Reshaping a nanobody against a coenzyme A pyrophosphatase

A tryptophan on a strand of the coenzyme A pyrophosphatase from a Flavobacteriaceae bacterium offered its broad ring to an incoming binder. Around it lay prolines, leucines, a tyrosine and a few charged side chains. The binder was a 112-residue nanobody, numbered here sequentially along its chain. All structures and binding changes below were computed by a model, and none was observed in an experiment.

Target sequence: MQFHSFLEFVPKIQELPLPGLSEQLTMAPAMRKQLLEKSIINPKNAAVICLFYKGIQGETSFYLIRRSSYPGVHSNQVGFPGGQIDPSDQTPWDAAKRELWEELGISPQQITQIRKITPLYIPPSHFWVDCFLAYSTSKIKLNLDPNEVKEVISVSLVELINIKNSFTDQLENNGNKTPIYILSDNTVWGATAMILAEIKSIILKVLN

Starting nanobody: EVQLVESGGGLVQAGGSLRLSCVASGITVSNHPIAWYRQPPGNERDWVATIYGLVRAYADSVKGRFTVSRDNAKNTLYLQMNSLEPEDTATYYCWDKAREIWGQGTLVTVSS

The two are predicted to dock like this:
């Protein structure tokens, strides 16, 4: 999909009834399905952003990141730009914009919000994650924070909408098959894959 | 268009119980996170509880006393409030987290 054609679909994306939890669960690891049955007290809040931009060939693309290695955190995982909401943030959207600036050096003035999509609860870390779709028509110059971001992964929207689910038994350490996406030679699973499942569903519905 | 309508508020004695209802339209309550908030007189809105899928999350102040649930066939959420205290006096709202839409609220008054 060319980026100019994607921009013409933005009003439909903004109005579409969200696919919701049922679509997210298509990519949920087995252990996360079990953990979703628990009551919790005072969960934390985070925000992430799927930023669509014009690729080198005019194609619609978005950023994923591989996070830097840290003990006991989401190290080396592929995810969306974003992070925990802090006291300086007025809204989850403000948090998403701040994290995008801190992690990738993309100015808040360069981006336009499309909409918030279905939030995701992450049981292992006790986070509610607000997920935003956005776009930029500006030329993007990345400035990565090496303490947070090991690499940026550019994914074409065409790659996402044509992807098929794969499975692995090597991620949950319990013999269960984990649903995964392989995107630009990167294994994507867990929360990120669940968010991508809803995004894929939204795009396929607006193309119909 | 998403619409949330709360009901079941009223006057109740301390130590008593009350069940609030939130009827939703334009969304499926089993497929989206819906929260209960409350606004005490002259104060800001405080989060009370959220239900999403099988997850039920609660503020410390209501733990063990309040239970959130839903009836999918009626597209309705419930807040069961037990062991009510005067501090629970507030207008109670349901809130669609995804679209950030509020209901109109229902008043609960707990007399001492």
């Amino acid at each position: 999909m060319q980026f100019h054609s994607f921009l013409e679909f933005v009003p439909k994306i903004q109005e579409l009834p969200l696919p919701g939890l049922s679509e997210q669960l298509t990519m949920a690891p087995a252990m996360r399905k079990q953990l979703l049955e628990k009551s919790i007290i005072n969960p934390k809040n985070a925000a992430v952003i799927c930023l669509f931009y014009k690729g080198i060939q005019g194609e619609t693309s978005f950023y994923l990141i591989r996070r830097s290695s840290y003990p006991g955190v989401h190290s080396n995982q592929v995810g969306f730009p974003g992070g925990q909401i802090d006291p300086s943030d007025q809204t989850p959207w403000d948090a998403a914009k701040r994290e995008l600036w801190e992690e990738l050096g993309i100015s808040p003035q360069q981006i336009t919000q499309i909409r918030k999509i279905t939030p995701l609860y992450i049981p292992p870390s006790h986070f509610w994650v607000d997920c935003f779709l956005a776009y930029s028509t500006s030329k993007i110059k990345l400035n990565l924070d090496p303490n947070e971001v090991k690499e940026v992964i550019s994914v074409s929207l065409v790659e996402l909408i044509n992807i098929k689910n794969s499975f692995t038994d090597q991620l949950e350490n319990n013999g269960n098959k984990t649903p995964i996406y392989i995107l630009s030679d990167n294994t994507v699973w867990g929360a990120t894959a669940m968010i991508l499942a809803e995004i894929k569903s939204i795009i396929l519905k607006v193309l119909n | 268009e998403v619409q949330l309508v709360e009901s079941g508020g009223g006057l109740v004695q301390a130590g008593g119980s009350l069940r609030l209802s939130c009827v939703a339209s334009g969304i499926t309550v089993s497929n989206h996170p819906i929260a209960w908030y409350r606004q005490p007189p002259g104060n800001e809105r405080d989060w009370v509880a959220t239900i999403y899928g099988l997850v039920r999350a609660y503020a410390d102040s209501v733990k063990g006393r309040f239970t959130v649930s839903r009836d999918n066939a009626k597209n309705t959420l419930y807040l069961q409030m037990n062991s009510l205290e005067p501090e629970d006096t507030a207008t109670y709202y349901c809130w669609d987290k995804a679209r950030e839409i509020w209901g109109q609220g229902t008043l609960v008054t707990v007399s001492s």

That tryptophan was the target's W128, and the nanobody initially met it with T50 and Y52 of CDR2. CDR1 lay along the target's L18 to S22, while CDR3 faced its K116 and D130. Each variant was made from the running best, which at first was this starting design.

I'd call N31I/A98R/E100L a heavy loser for predicted binding. The model could not place the variant reliably. The nanobody's N31 had hydrogen-bonded to the target's backbone at P19, L21 and S22, and its E100 had formed a salt bridge with the target's K116. Isoleucine and leucine side chains can do neither, and R98 added positive charge near that lysine. Any of these could have hurt.

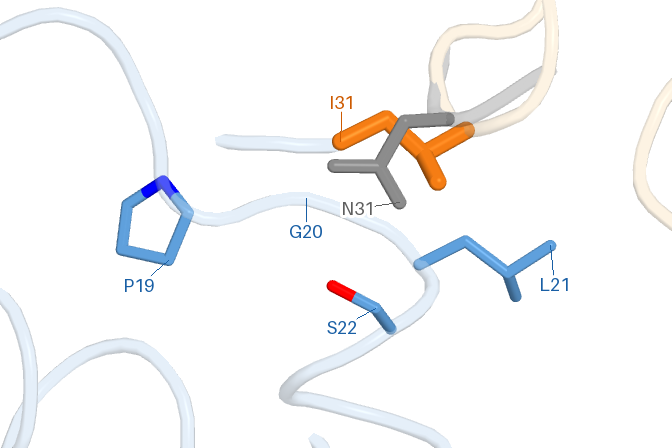
N31I laid onto the earlier pose beside target P19, G20, L21 and S22, with the old side chain gray, the new one orange and target residues blue. These views use one predicted model apiece and draw its polar contacts as dashes; only those that persist from model to model count as bonds in the text.

R56K/R99N/E100Y, when placed in the running best, shifted predicted binding very unfavorably and left no dependable pose. The nanobody's R56 had bonded to the target's I40 through backbone atoms, which lysine retains. Losing the E100 salt bridge, or R99's hydrogen bond to the backbone of target L16, seemed a likelier cause.

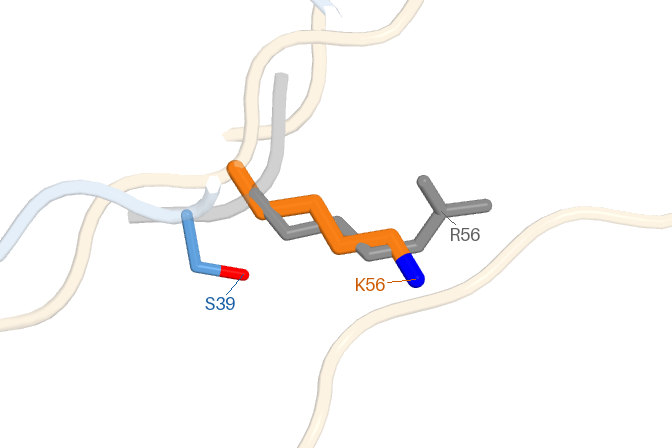
R56K beside the target's S39.

Applied to the running best, K97R strongly favored binding in the model. The lysine had formed a salt bridge with the target's D130, packed against its P119 and bonded through the backbone to its K116. Arginine kept all this, added a hydrogen bond to the target's N45 and reached W128. Its flat guanidinium group probably suited a spot that combined an acid, an amide and an aromatic ring. This variant became the running best.

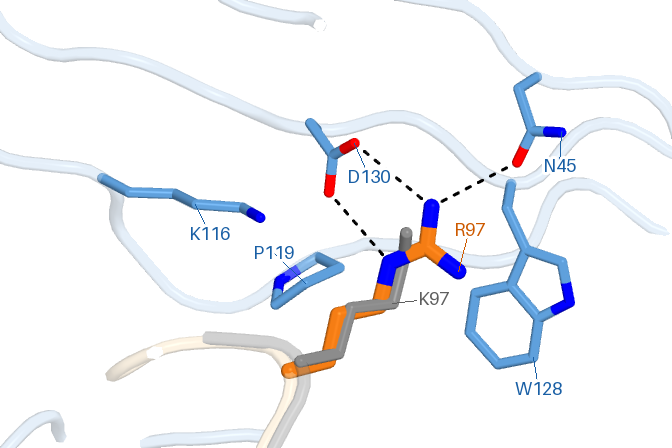
K97R among the target's N45, K116, P119, W128 and D130.

For this binder, H32N/R97D/R99D was predicted to hinder binding severely, and no credible complex emerged. Aspartate at 97 would have set a negative charge near the target's D130, with too little reach to replace arginine's contacts. That plausibly outweighed any relief from removing R99's positive charge near the target's R115. H32N also took away a ring that had rested on the target's L18.

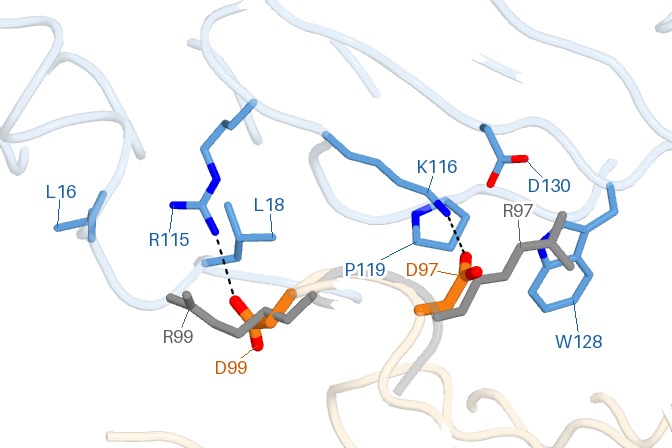
R97D/R99D with the target's R115, K116, P119, W128 and D130.

T50D/Y52R/A59G likely disfavored complex formation by a wide margin, as the model found no convincing arrangement. The nanobody's T50 and Y52 had both leaned on the target's W128, whereas A59 had hardly met the target. Bringing charges into this largely nonpolar patch may have cost too much in lost hydration.

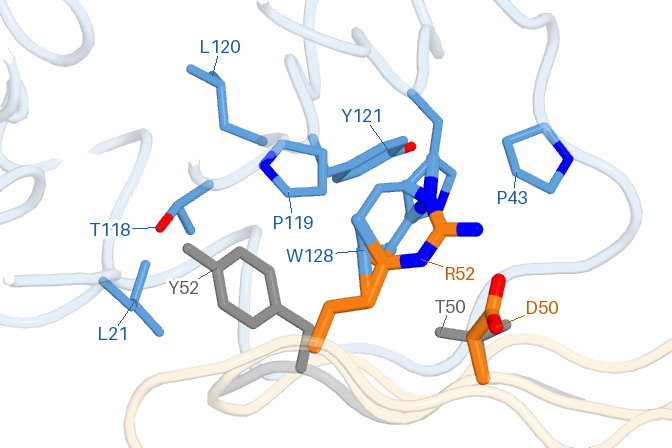
Y52R/T50D near the target's L21, P119, Y121 and W128.

Regarding the target, the N31F/T50A/Y52F variant was a far worse predicted binder than the running best, and its pose was uncertain. It removed N31's side-chain hydrogen bonding, shortened a side chain touching the target's W128, and deleted the Y52 hydroxyl, which had bonded to the target's Q24 and P119 backbone. The effects could not be separated.

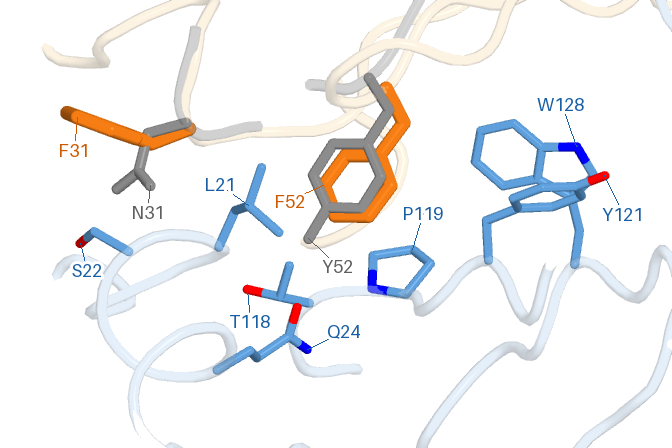
Y52F/N31F near the target's L21, S22, Q24 and W128.

I'd call A57L/Y58F neutral for predicted binding. Alanine had touched the target's P43, and leucine extended to its I40, Y121 and W128 as well. F58 kept the tyrosine's backbone hydrogen bonds while trading contact with the target's I41 for S39. The added packing brought no clear gain, so the pair was not kept.

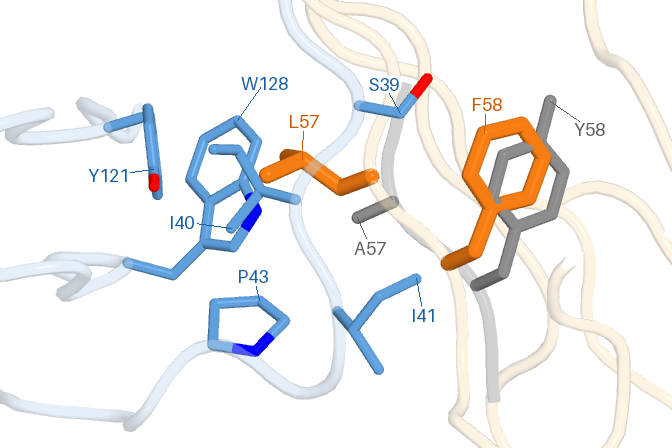
Y58F/A57L with the target's S39, I40, I41, P43, Y121 and W128.

E100T, when placed in the running best, shifted computed binding sharply for the worse, leaving no trustworthy pose. Short, uncharged threonine could not reproduce the salt bridge to the target's K116. Because the substitution came alone, it showed that this glutamate mattered to the model, and it offered a possible explanation for the earlier losses involving E100L and E100Y.

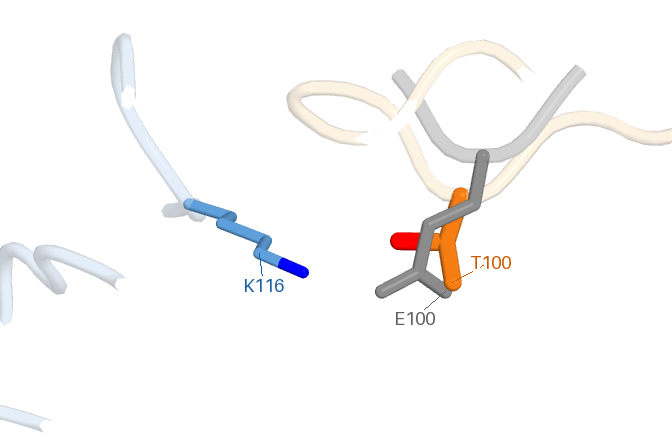
E100T beside the target's K116.

Applied to the running best, Y52F/L54P/A98E disfavored predicted binding. F52 still packed against the target's L21, T118 and W128 but lost the hydrogen bonds to its Q24 and P119. P54 preserved leucine's contacts with the target's L36 and E37, and E98 touched its L18. A large ring left without its polar partners, a stiffened loop or a charge beside a leucine could each have been responsible.

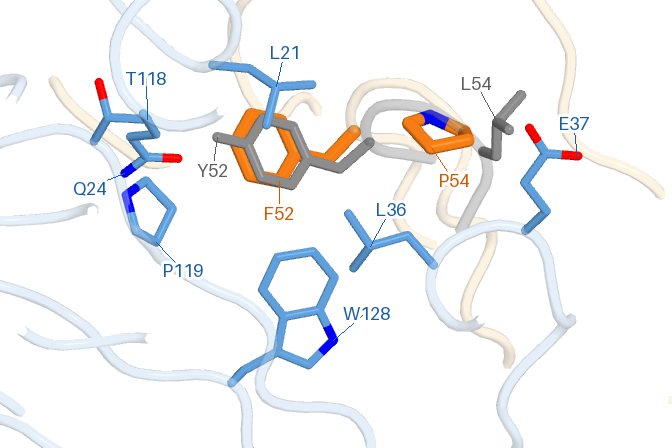
Y52F/L54P with the target's L21, Q24, L36, E37, P119 and W128.

For this binder, V55I was binding-neutral in the model. Isoleucine packed against the target's L36 and Y121 as valine had, although a backbone hydrogen bond to L36 disappeared. The extra carbon apparently fitted without adding much, and valine stayed for the time being.

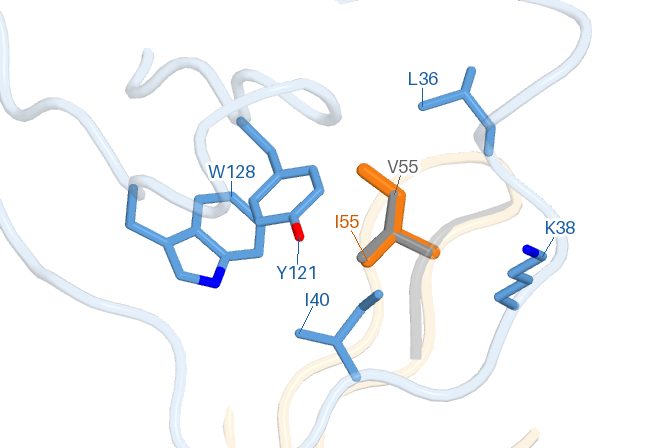
V55I near the target's L36, I40, Y121 and W128.

N31P/H32N/Y58R likely disfavored complex formation greatly, with no reliable placement predicted. Proline lacks both asparagine's side-chain amide and a backbone NH, so it was poorly equipped to bond with the target's P19 to S22 stretch. The variant also removed rings that had packed against the target's L18 and I41.

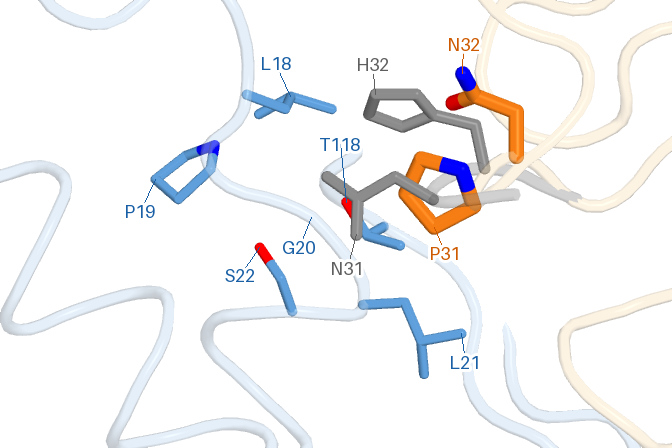
N31P/H32N along the target's L18 to S22.

Regarding the target, the H32F/A57L variant was a better predicted binder than the running best, and replaced it. Histidine had packed only against the target's L18, whereas phenylalanine also covered its G20 and T118. L57 gave up the target's P43 for I40, Y121 and W128. Broader nonpolar contact apparently outweighed the loss of backbone hydrogen bonds from the nanobody's R56 and Y58. The earlier neutral result for A57L/Y58F hinted that F32 contributed, but neither substitution was tested alone.

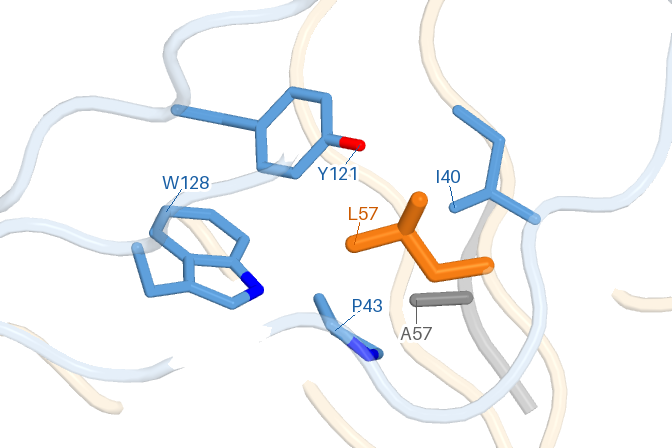
A57L with the target's I40, P43, Y121 and W128.

I'd call S30G neutral for computed binding. Serine and glycine alike only grazed the target's L21, so there was probably little to gain or lose. Serine was retained.

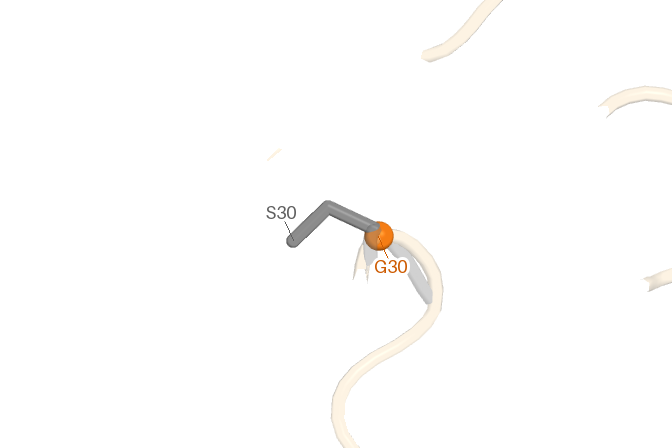
S30G, with no target residue close enough to be drawn.

Y52V/L54S/V55I, when placed in the running best, shifted predicted binding favorably, and all three substitutions were carried forward. V52 kept contact with the target's W128 but lost tyrosine's packing against L21 and its hydrogen bonds to Q24 and P119. S54 touched the target's L35, and I55 its L36 and Y121, as their predecessors had. The contacts did not explain the gain. They did show that the tyrosine's hydrogen bonds were dispensable in this setting, so their loss was not a general explanation for the Y52F results.

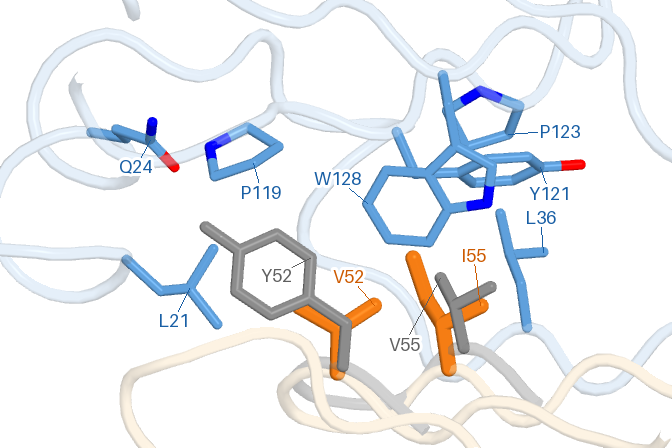
Y52V/V55I with the target's L21, Q24, L36, P119, Y121 and W128.

Applied to the running best, N31Y/T50L strongly disfavored binding in the model, which could not settle on a pose. Tyrosine was probably too bulky to take over asparagine's close bonding to the target's backbone, and leucine may have crowded the target's W128 where threonine had fitted.

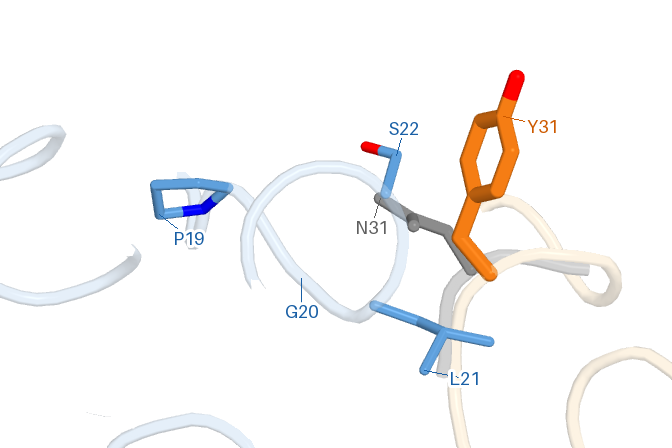
N31Y laid onto the earlier pose beside the target's P19, G20, L21 and S22.

For this binder, R97N/R99M was predicted to hinder binding badly, with no dependable complex. The nanobody's R99 by then only brushed the target's L18, so the likelier cause lay at 97. Asparagine had neither the charge to pair with the target's D130 nor arginine's reach toward its N45 and W128.

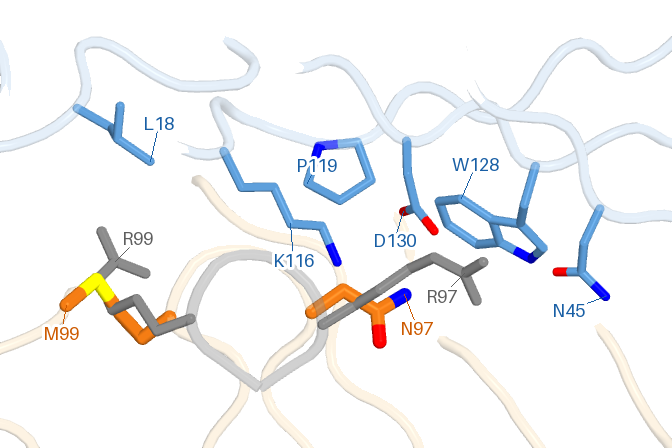
R97N/R99M laid onto the earlier pose near the target's L18, N45, K116, P119, W128 and D130.

The best design overall carried H32F/Y52V/L54S/V55I/A57L/K97R. It was predicted to bind far better than the starting nanobody, and its interface was modelled with confidence.

Final nanobody: EVQLVESGGGLVQAGGSLRLSCVASGITVSNFPIAWYRQPPGNERDWVATIVGSIRLYADSVKGRFTVSRDNAKNTLYLQMNSLEPEDTATYYCWDRAREIWGQGTLVTVSS

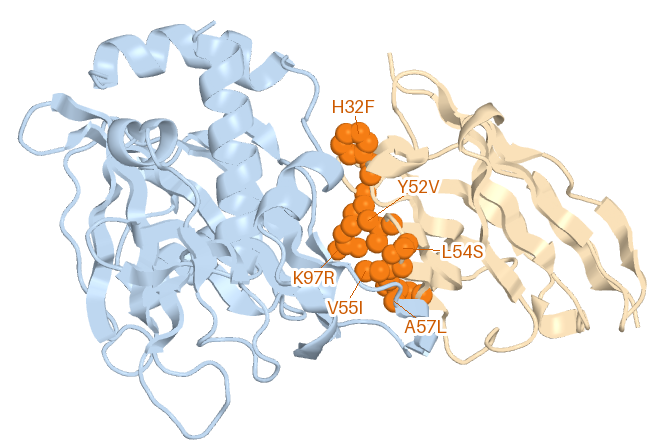
The whole final complex, with the target pale blue, the nanobody pale orange and side chains that differ from the start as orange spheres.

The predictions favored a binder that held this target through specific polar contacts around a nonpolar center. The clearest preferences, each supported by a single substitution, were arginine at binder position 97, reaching the target's D130, N45 and W128, and glutamate at 100, paired with its K116. Asparagine at 31 suited the target's backbone from P19 to S22. Every variant that replaced it fared far worse, although each carried other substitutions too.

Around the target's W128 and Y121, the model favored uncharged side chains of modest size: P33, T50, V52, L57 and either valine or isoleucine at 55. Phenylalanine at 32 suited the target's L18, and serine was accommodated at 54, with both supported only in combination. The changes to avoid, on these predictions, were removing the charge at 97 or 100, putting a bulky residue or proline at 31, and bringing charges into 50 and 52 together.